# Side-chain edits in a minibinder against an ASCH domain-containing protein

The target was an ASCH domain-containing protein from Alphaproteobacteria.

Target sequence: MPALNFKKQFADDVAYGIKRQTVRAPRKDGRAHCKVGDTIKLFTGMRTKSCRLLGEARVTSIKTIWMDGVSMKLNGEVLPSCIVDRDGPMTDNEFAKADGFEGFTEMANWFGEVHGLPFEGVVIRWSELR

Starting binder sequence: GYLFANIVENNIYVSEGPEDEDDIDDVFLTSVENSKPKKPGDIYKITLESGEKVEIEFLEETEDGIILKLTSETGSYIEDPSNYSYDN

Predicted complex (target, then binder):
Amino acid sequence: MPALNFKKQFADDVAYGIKRQTVRAPRKDGRAHCKVGDTIKLFTGMRTKSCRLLGEARVTSIKTIWMDGVSMKLNGEVLPSCIVDRDGPMTDNEFAKADGFEGFTEMANWFGEVHGLPFEGVVIRWSELR
Amino acid sequence: GYLFANIVENNIYVSEGPEDEDDIDDVFLTSVENSKPKKPGDIYKITLESGEKVEIEFLEETEDGIILKLTSETGSYIEDPSNYSYDN
């Protein structure tokens, strides 16, 4: 069963159902993190005394993500930096807020420090917690 | 690789990984559900996704938590309270 571990700063947002997505670099072993339809468990503090189960959910989508310091793509398509059309795609800032950041700049800086830019990986999204 | 266990909400969750991994992003779990630790000598048996068979023995309950011994076909692992022990 796939399980995702979250840093403490994101744990409450996950547990309260505010954060329903996560961005992950490729696994070192080349294995997919999970597949659409999988049941996953969401934890914080795995392999520590503070380990807590945040919830259980079903994976609803997986998309490729690319980002640098100024822009991002989902499945190869650039996200806008501002709302141009109410029926248009989400903005990079809206994506970043859904991921637990204040906006795109904070997200890009965080991924730049942890993984380097440009960053490539996947965004995993899940259902309401059970 | 090493075997790690977490006891959360009356379940034992086992994963594999390197001993010195600083950050754990995601793992594949094998669980023993509804298996709250009862008494020393209790034994649980699981098969990991790799096919490796693992025996989990409840050794001791301390003020810091529960000590488990994990034994596989290739070796044995004993975790002290600082590594395995979690408040339920």
């Amino acid at each position: 069963m796939p399980a995702l571990n979250f840093k403490k700063q994101f744990a409450d947002d996950v547990a309260y159902g505010i954060k329903r997505q996560t961005v992950r670099a490729p696994r070192k072993d080349g294995r997919a993190h999970c597949k659409v339809g999988d049941t996953i468990k969401l934890f914080t503090g795995m392999r520590t005394k503070s380990c807590r189960l945040l919830g259980e959910a079903r994976v609803t989508s997986i998309k490729t993500i690319w980002m640098d310091g100024v822009s991002m793509k989902l499945n190869g398509e650039v996200l806008p930096s501002c709302i141009v059309d109410r029926d248009g795609p989400m903005t990079d800032n809206e994506f970043a807020k859904a991921d637990g950041f204040e906006g795109f700049t904070e997200m890009a800086n965080w991924f730049g420090e942890v993984h380097g830019l440009p960053f490539e990986g996947v965004v995993i999204r899940w259902s309401e917690l059970r | 690789g090493y075997l790690f266990a977490n006891i959360v909400e009356n379940n034992i969750y086992v994963s594999e990984g390197p001993e010195d991994e600083d950050d754990i992003d995601d793992v594949f779990l094998t669980s023993v559900e509804n298996s709250k630790p009862k008494k020393p000598g209790d034994i649980y048996k699981i098969t990991l996704e790799s096919g490796e068979k693992v025996e989990i023995e409840f050794l001791e309950e301390t003020e810091d938590g529960i000590i488990l011994k994990l034994t596989s076909e290739t070796g044995s692992y004993i975790e002290d309270p600082s590594n395995y022990s979690y408040d339920n």

All structures and effects on binding were predicted computationally, and none was measured.

## 1. Glu21→Asp

With Glu21→Asp, the binder was predicted to bind much as before. Its loop residue Glu21 had formed a salt bridge with target Arg47, which the shorter aspartate scarcely reached. That bridge therefore appeared dispensable, and the starting design remained the baseline.

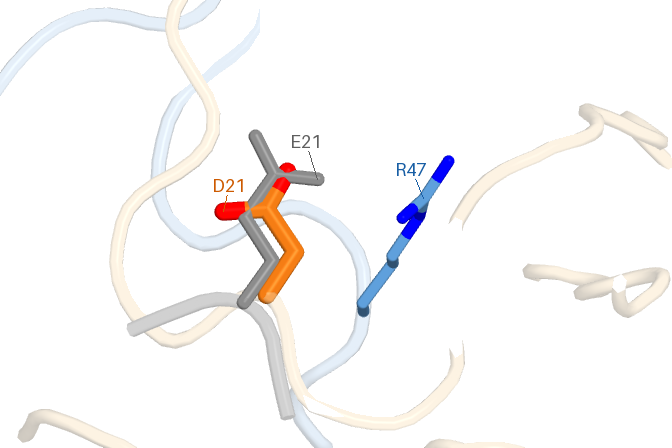
Glu21→Asp beside target Arg47, with the old side chain gray, the new one orange and the target blue. The close-ups each come from a single predicted structure, whose polar contacts are dashed; some don't hold up in repeat predictions, and the text doesn't count them.

## 2. Phe4→Tyr/Tyr86→Pro

The Phe4→Tyr/Tyr86→Pro mutant's predicted affinity was maintained. In the binder's first strand, either aromatic ring lay against target Arg47. Loop residue Tyr86 had contacted target Thr48, Lys49 and Cys51 and hydrogen-bonded to the Thr48 backbone, whereas proline only grazed Ser50. Those contacts seemed to add little, and neither edit was kept.

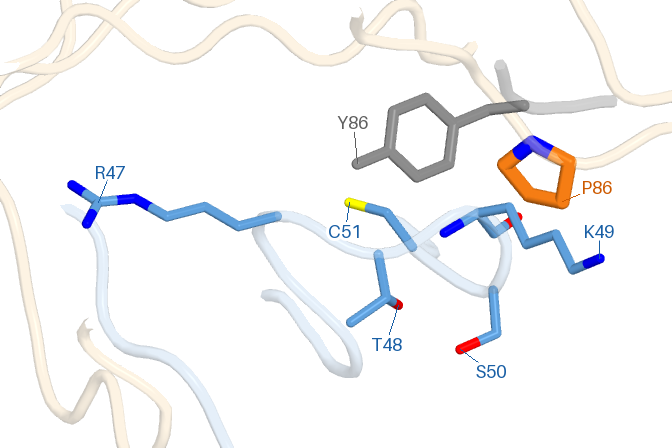
Tyr86→Pro beside target residues Arg47 to Cys51.

## 3. Asn6→Asp

When Asn6→Asp was introduced, modelled binding improved, and this mutant became the baseline. The first-strand residue retained its hydrogen bond to the target's Arg47 backbone and its contact with Cys51, and now also rested against Met46 and Arg47. Elsewhere, binder Tyr84 reached target Arg47, while binder Tyr86 left target Thr48. A negative charge plausibly suited this basic target loop.

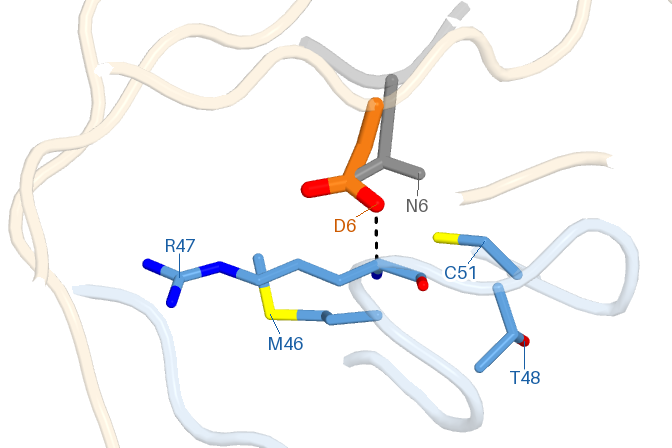
Asn6→Asp with target Met46, Arg47, Thr48 and Cys51.

## 4. Tyr13→Glu/Phe28→Arg

With Tyr13→Glu/Phe28→Arg, the binder was expected to bind far less avidly. In the baseline, second-strand Tyr13 lay against target Lys41 and Phe43, and third-strand Phe28 against target Pro2, Arg27, Arg31 and His33. The mutant could not be placed reliably. Losing aromatic packing or bringing arginine near other arginines could each have contributed.

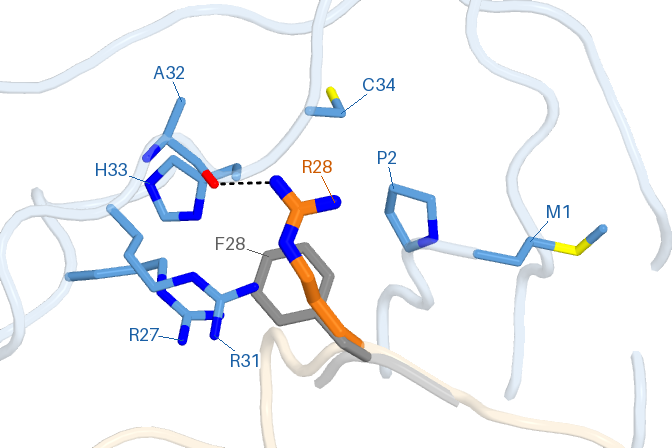
Phe28→Arg with target residues including Pro2, Arg27, Arg31 and His33.

## 5. Asp6→Ser/Asp25→Ser

The Asp6→Ser/Asp25→Ser mutant's computed affinity decreased sharply, and its bound arrangement was uncertain. Binder Asp6 had engaged the target's Arg47 loop, while loop residue Asp25 had hydrogen-bonded through its backbone to target Asn5 and Arg24. Serine could in principle make those backbone bonds, so lost negative charge at either site was a possible cause.

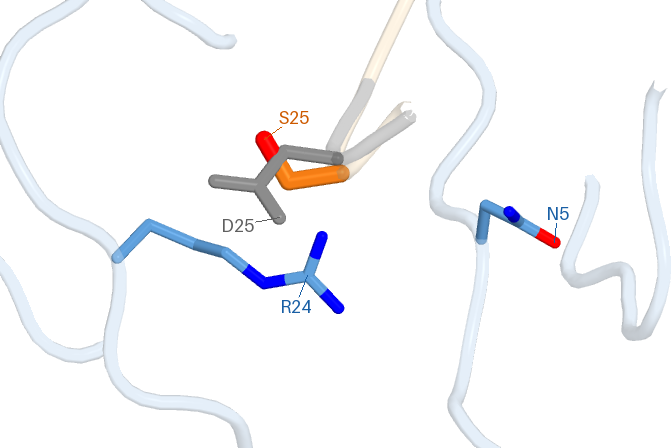
Asp25→Ser with target Asn5 and Arg24.

## 6. Leu29→Val/Pro37→Leu

Introducing Leu29→Val/Pro37→Leu improved predicted binding, and both edits entered the baseline. In the third strand, Val29 kept the backbone pairing with target Met1 and the contact with Ala3, but packed against Met1 instead of Phe43. Loop position 37 had no persistent target contact before or after. Valine's preference for strands may have helped, although the edits were not tested separately.

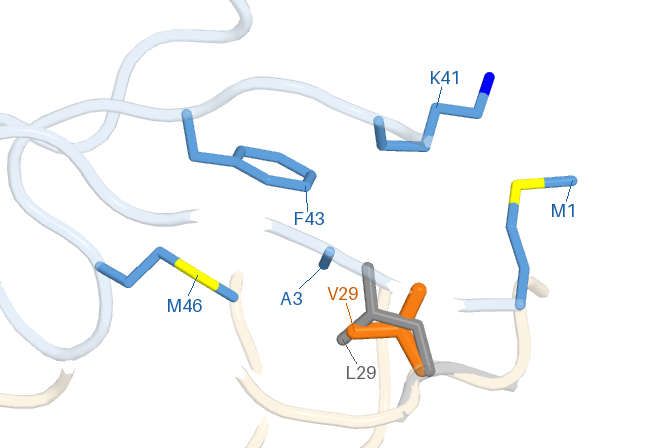
Leu29→Val with target Met1, Ala3, Lys41, Phe43 and Met46.

## 7. Tyr13→Ile/Val27→Lys

With Tyr13→Ile/Val27→Lys, the binder was predicted to bind much less avidly, and no dependable complex emerged. Third-strand Val27 had paired with the backbone of target Ala3 and touched Met46. Lysine may have fitted poorly in that nonpolar setting, while isoleucine removed the ring that had met target Lys41 and Phe43.

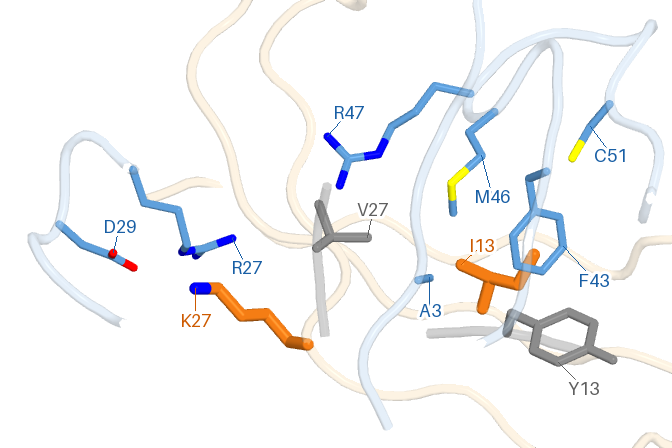
Tyr13→Ile/Val27→Lys superimposed on the baseline pose, with target residues including Ala3, Phe43 and Met46.

## 8. Asp26→Pro/Phe28→Tyr

The Asp26→Pro/Phe28→Tyr mutant's modelled affinity fell steeply. Third-strand Asp26 had contacted target Leu4, formed a salt bridge with Arg27 and hydrogen-bonded to Arg27 and His33. Proline met only target Ala3, and Tyr28 only target Met1 and Pro2. The binder's adjacent backbone also lost its bonds to target Asn5. Proline, lacking both charge and an amide hydrogen, may have disrupted the strand edge.

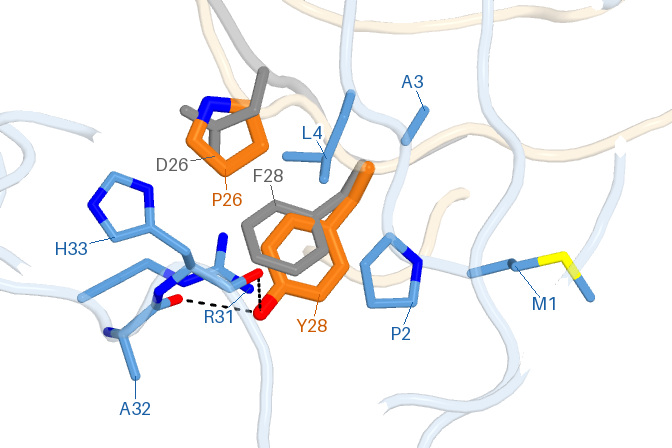
Asp26→Pro/Phe28→Tyr with target residues including Met1 to Leu4 and His33.

## 9. Glu9→Ala

When Glu9→Ala was introduced, computed binding stayed about the same. This loop glutamate had only brushed target Leu53, and alanine made no lasting contact, consistent with a peripheral position. Contacts shifted elsewhere without evident net effect, and the edit was not retained.

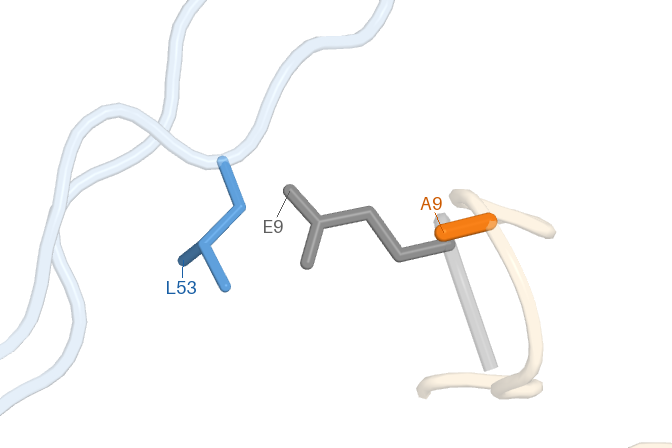
Glu9→Ala near target Leu53.

## 10. Val8→Tyr/Val27→Phe

With Val8→Tyr/Val27→Phe, the binder was expected to bind far more weakly. First-strand Tyr8 kept valine's contacts with target Arg52 and Leu53 but lost Cys51, while Phe27 still engaged target Ala3 and Met46. Binder Ser15 and Ile24 lost interactions with target Arg47, suggesting that one or both rings had displaced the surrounding interface.

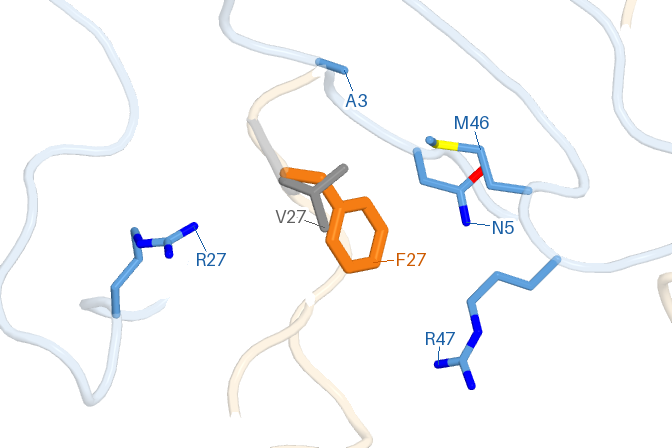
Val27→Phe with target residues including Ala3, Met46 and Arg47.

## 11. Ser15→Thr/Asp26→Glu

The Ser15→Thr/Asp26→Glu mutant's predicted affinity decreased greatly. Second-strand Ser15 had hydrogen-bonded to target Arg47, whereas threonine merely skimmed Met46. The longer Glu26 formed its salt bridge with target Arg24 instead of Arg27 and lost the hydrogen bonds to Arg27 and His33. Both edits were conservative, so exact geometry appeared to matter at one site or both.

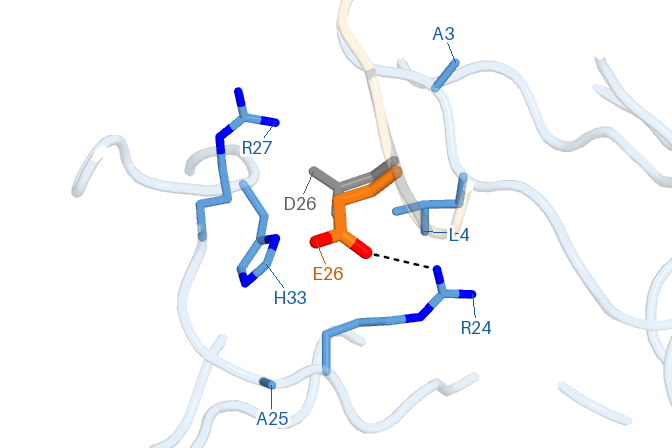
Asp26→Glu with target residues including Arg24, Arg27 and His33.

## 12. Phe4→Glu/Phe28→Tyr

Introducing Phe4→Glu/Phe28→Tyr weakened modelled binding. Binder Glu4 and Asp6 both gained salt bridges to target Arg47. Tyr28 hydrogen-bonded to the target backbone at Ala32 and His33 but lost contact with Arg27. The new polar interactions may not have repaid the cost of shedding water and altering the packing.

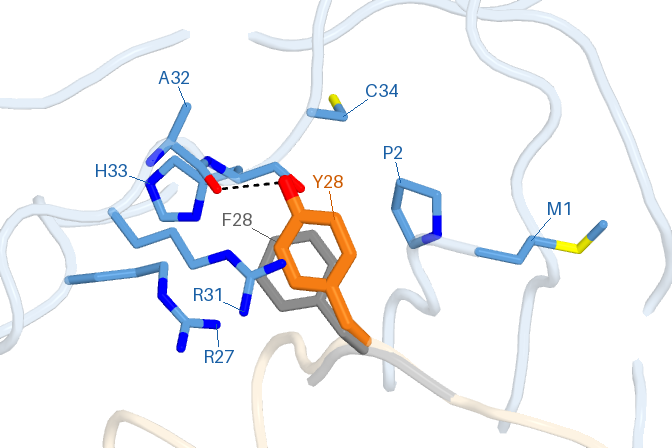
Phe28→Tyr with target residues including Arg27, Ala32 and His33.

## 13. Tyr13→Trp/Val29→Phe

With Tyr13→Trp/Val29→Phe, the binder was predicted to bind less avidly. Trp13 preserved contact with target Lys41 and Phe43, and Phe29 reached both while keeping valine's interactions. The added packing did not explain the decline, although binder Asp26 lost its backbone hydrogen bond to target Arg27, perhaps reflecting crowding.

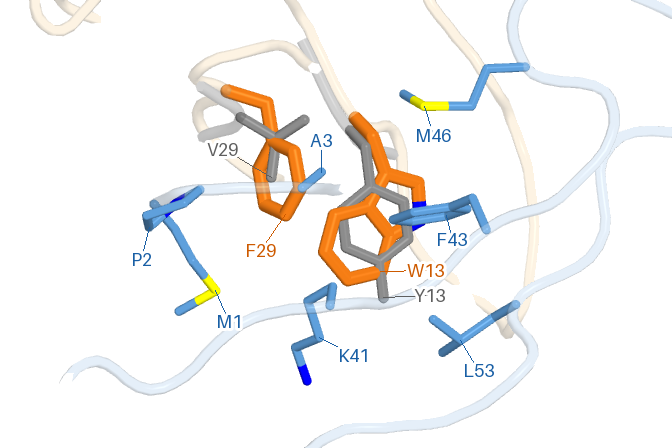
Tyr13→Trp/Val29→Phe with target residues including Met1, Ala3, Lys41 and Phe43.

## 14. Val29→Ile

The Val29→Ile mutant's computed affinity was essentially unchanged. Isoleucine, also β-branched, preserved the interactions with target Met1 and Ala3 and extended to Lys41 and Phe43. The extra reach brought no evident benefit, and valine was retained.

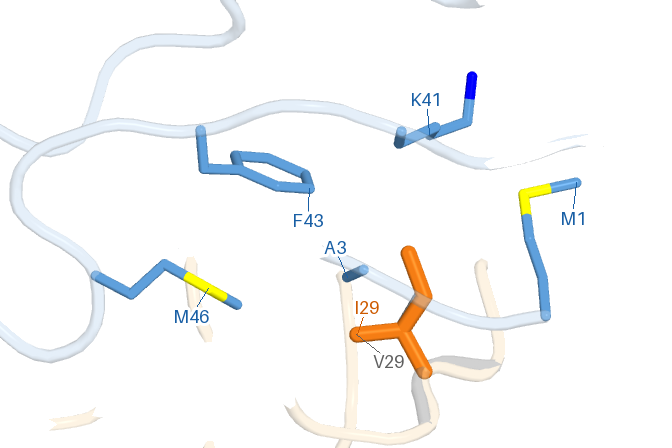
Val29→Ile with target Met1, Ala3, Lys41, Phe43 and Met46.

## 15. Phe4→Tyr

When Phe4→Tyr was introduced alone, predicted binding stayed about level. Either ring rested against target Arg47, and the hydroxyl gained no target partner. The baseline kept phenylalanine.

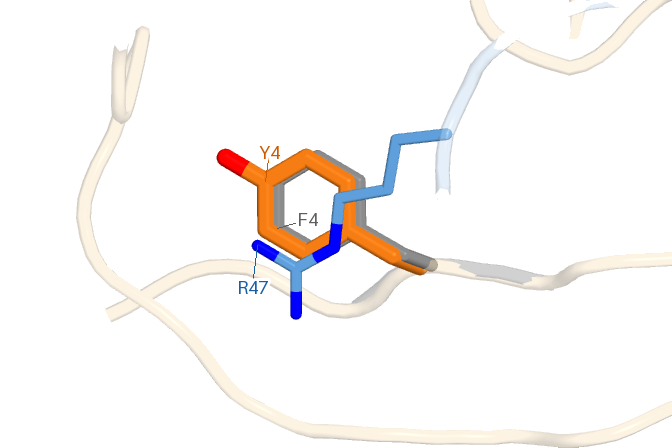
Phe4→Tyr beside target Arg47.

## 16. Val8→Phe/Tyr86→Asp

With Val8→Phe/Tyr86→Asp, the binder was expected to bind far less avidly. Phe8 lost target Cys51, as Tyr8 had, while Asp86 still touched target Lys49. Binder Asp26 also lost packing against target Leu4 and Arg27. Because position 86 had earlier tolerated proline, bulk at position 8 seemed the likelier cause, though it was never isolated.

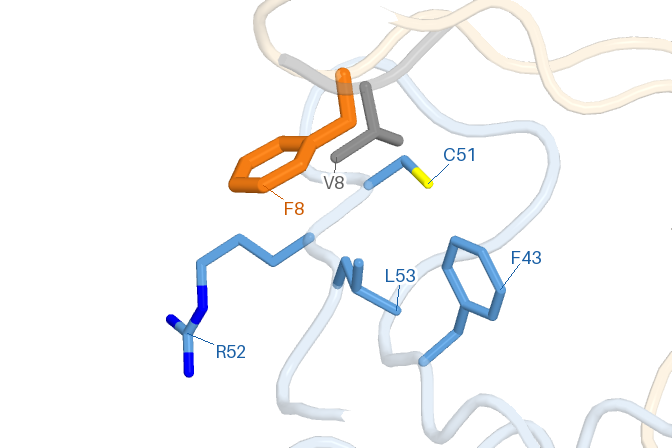
Val8→Phe with target Phe43, Cys51, Arg52 and Leu53.

## The resulting design and the target's preferences

The best design carried Asn6→Asp/Leu29→Val/Pro37→Leu and was predicted to bind far better than the starting binder, with a confidently modelled interface.

Final binder sequence: GYLFADIVENNIYVSEGPEDEDDIDDVFVTSVENSKLKKPGDIYKITLESGEKVEIEFLEETEDGIILKLTSETGSYIEDPSNYSYDN

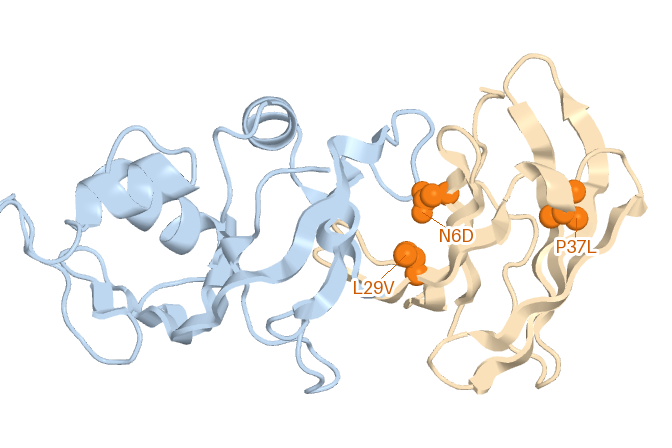
The final complex, with the target pale blue, the binder pale orange and the side chains that differ from the start as orange spheres.

The predictions favored a binder whose residues 25 to 29 paired backbone to backbone with the target's N-terminal strand. Along this stretch they favored aspartate at 26 for target Arg27 and His33, valine at 27 against target Met46, phenylalanine at 28 against target Pro2, Arg27 and Arg31, and valine or isoleucine at 29, both tested only alongside binder Leu37. Beside it, they favored aspartate at 6 facing the target's Arg47 loop, a compact valine at 8 against target Cys51 to Leu53, tyrosine at 13 over target Lys41 and Phe43, and serine at 15 near target Arg47. Binder position 4 accepted phenylalanine or tyrosine, and positions 9, 21 and 86 each tolerated a substitution.

The changes to avoid were inferred from paired edits and so remained tentative. They were aromatic bulk at binder positions 8, 27 and 29, positive charge at 27 or 28, loss of the aspartates at 6 and 25, and replacement of Tyr13, Asp26 or Phe28. Overall, predicted binding appeared to depend more on preserving the fit of the paired strand than on adding contacts.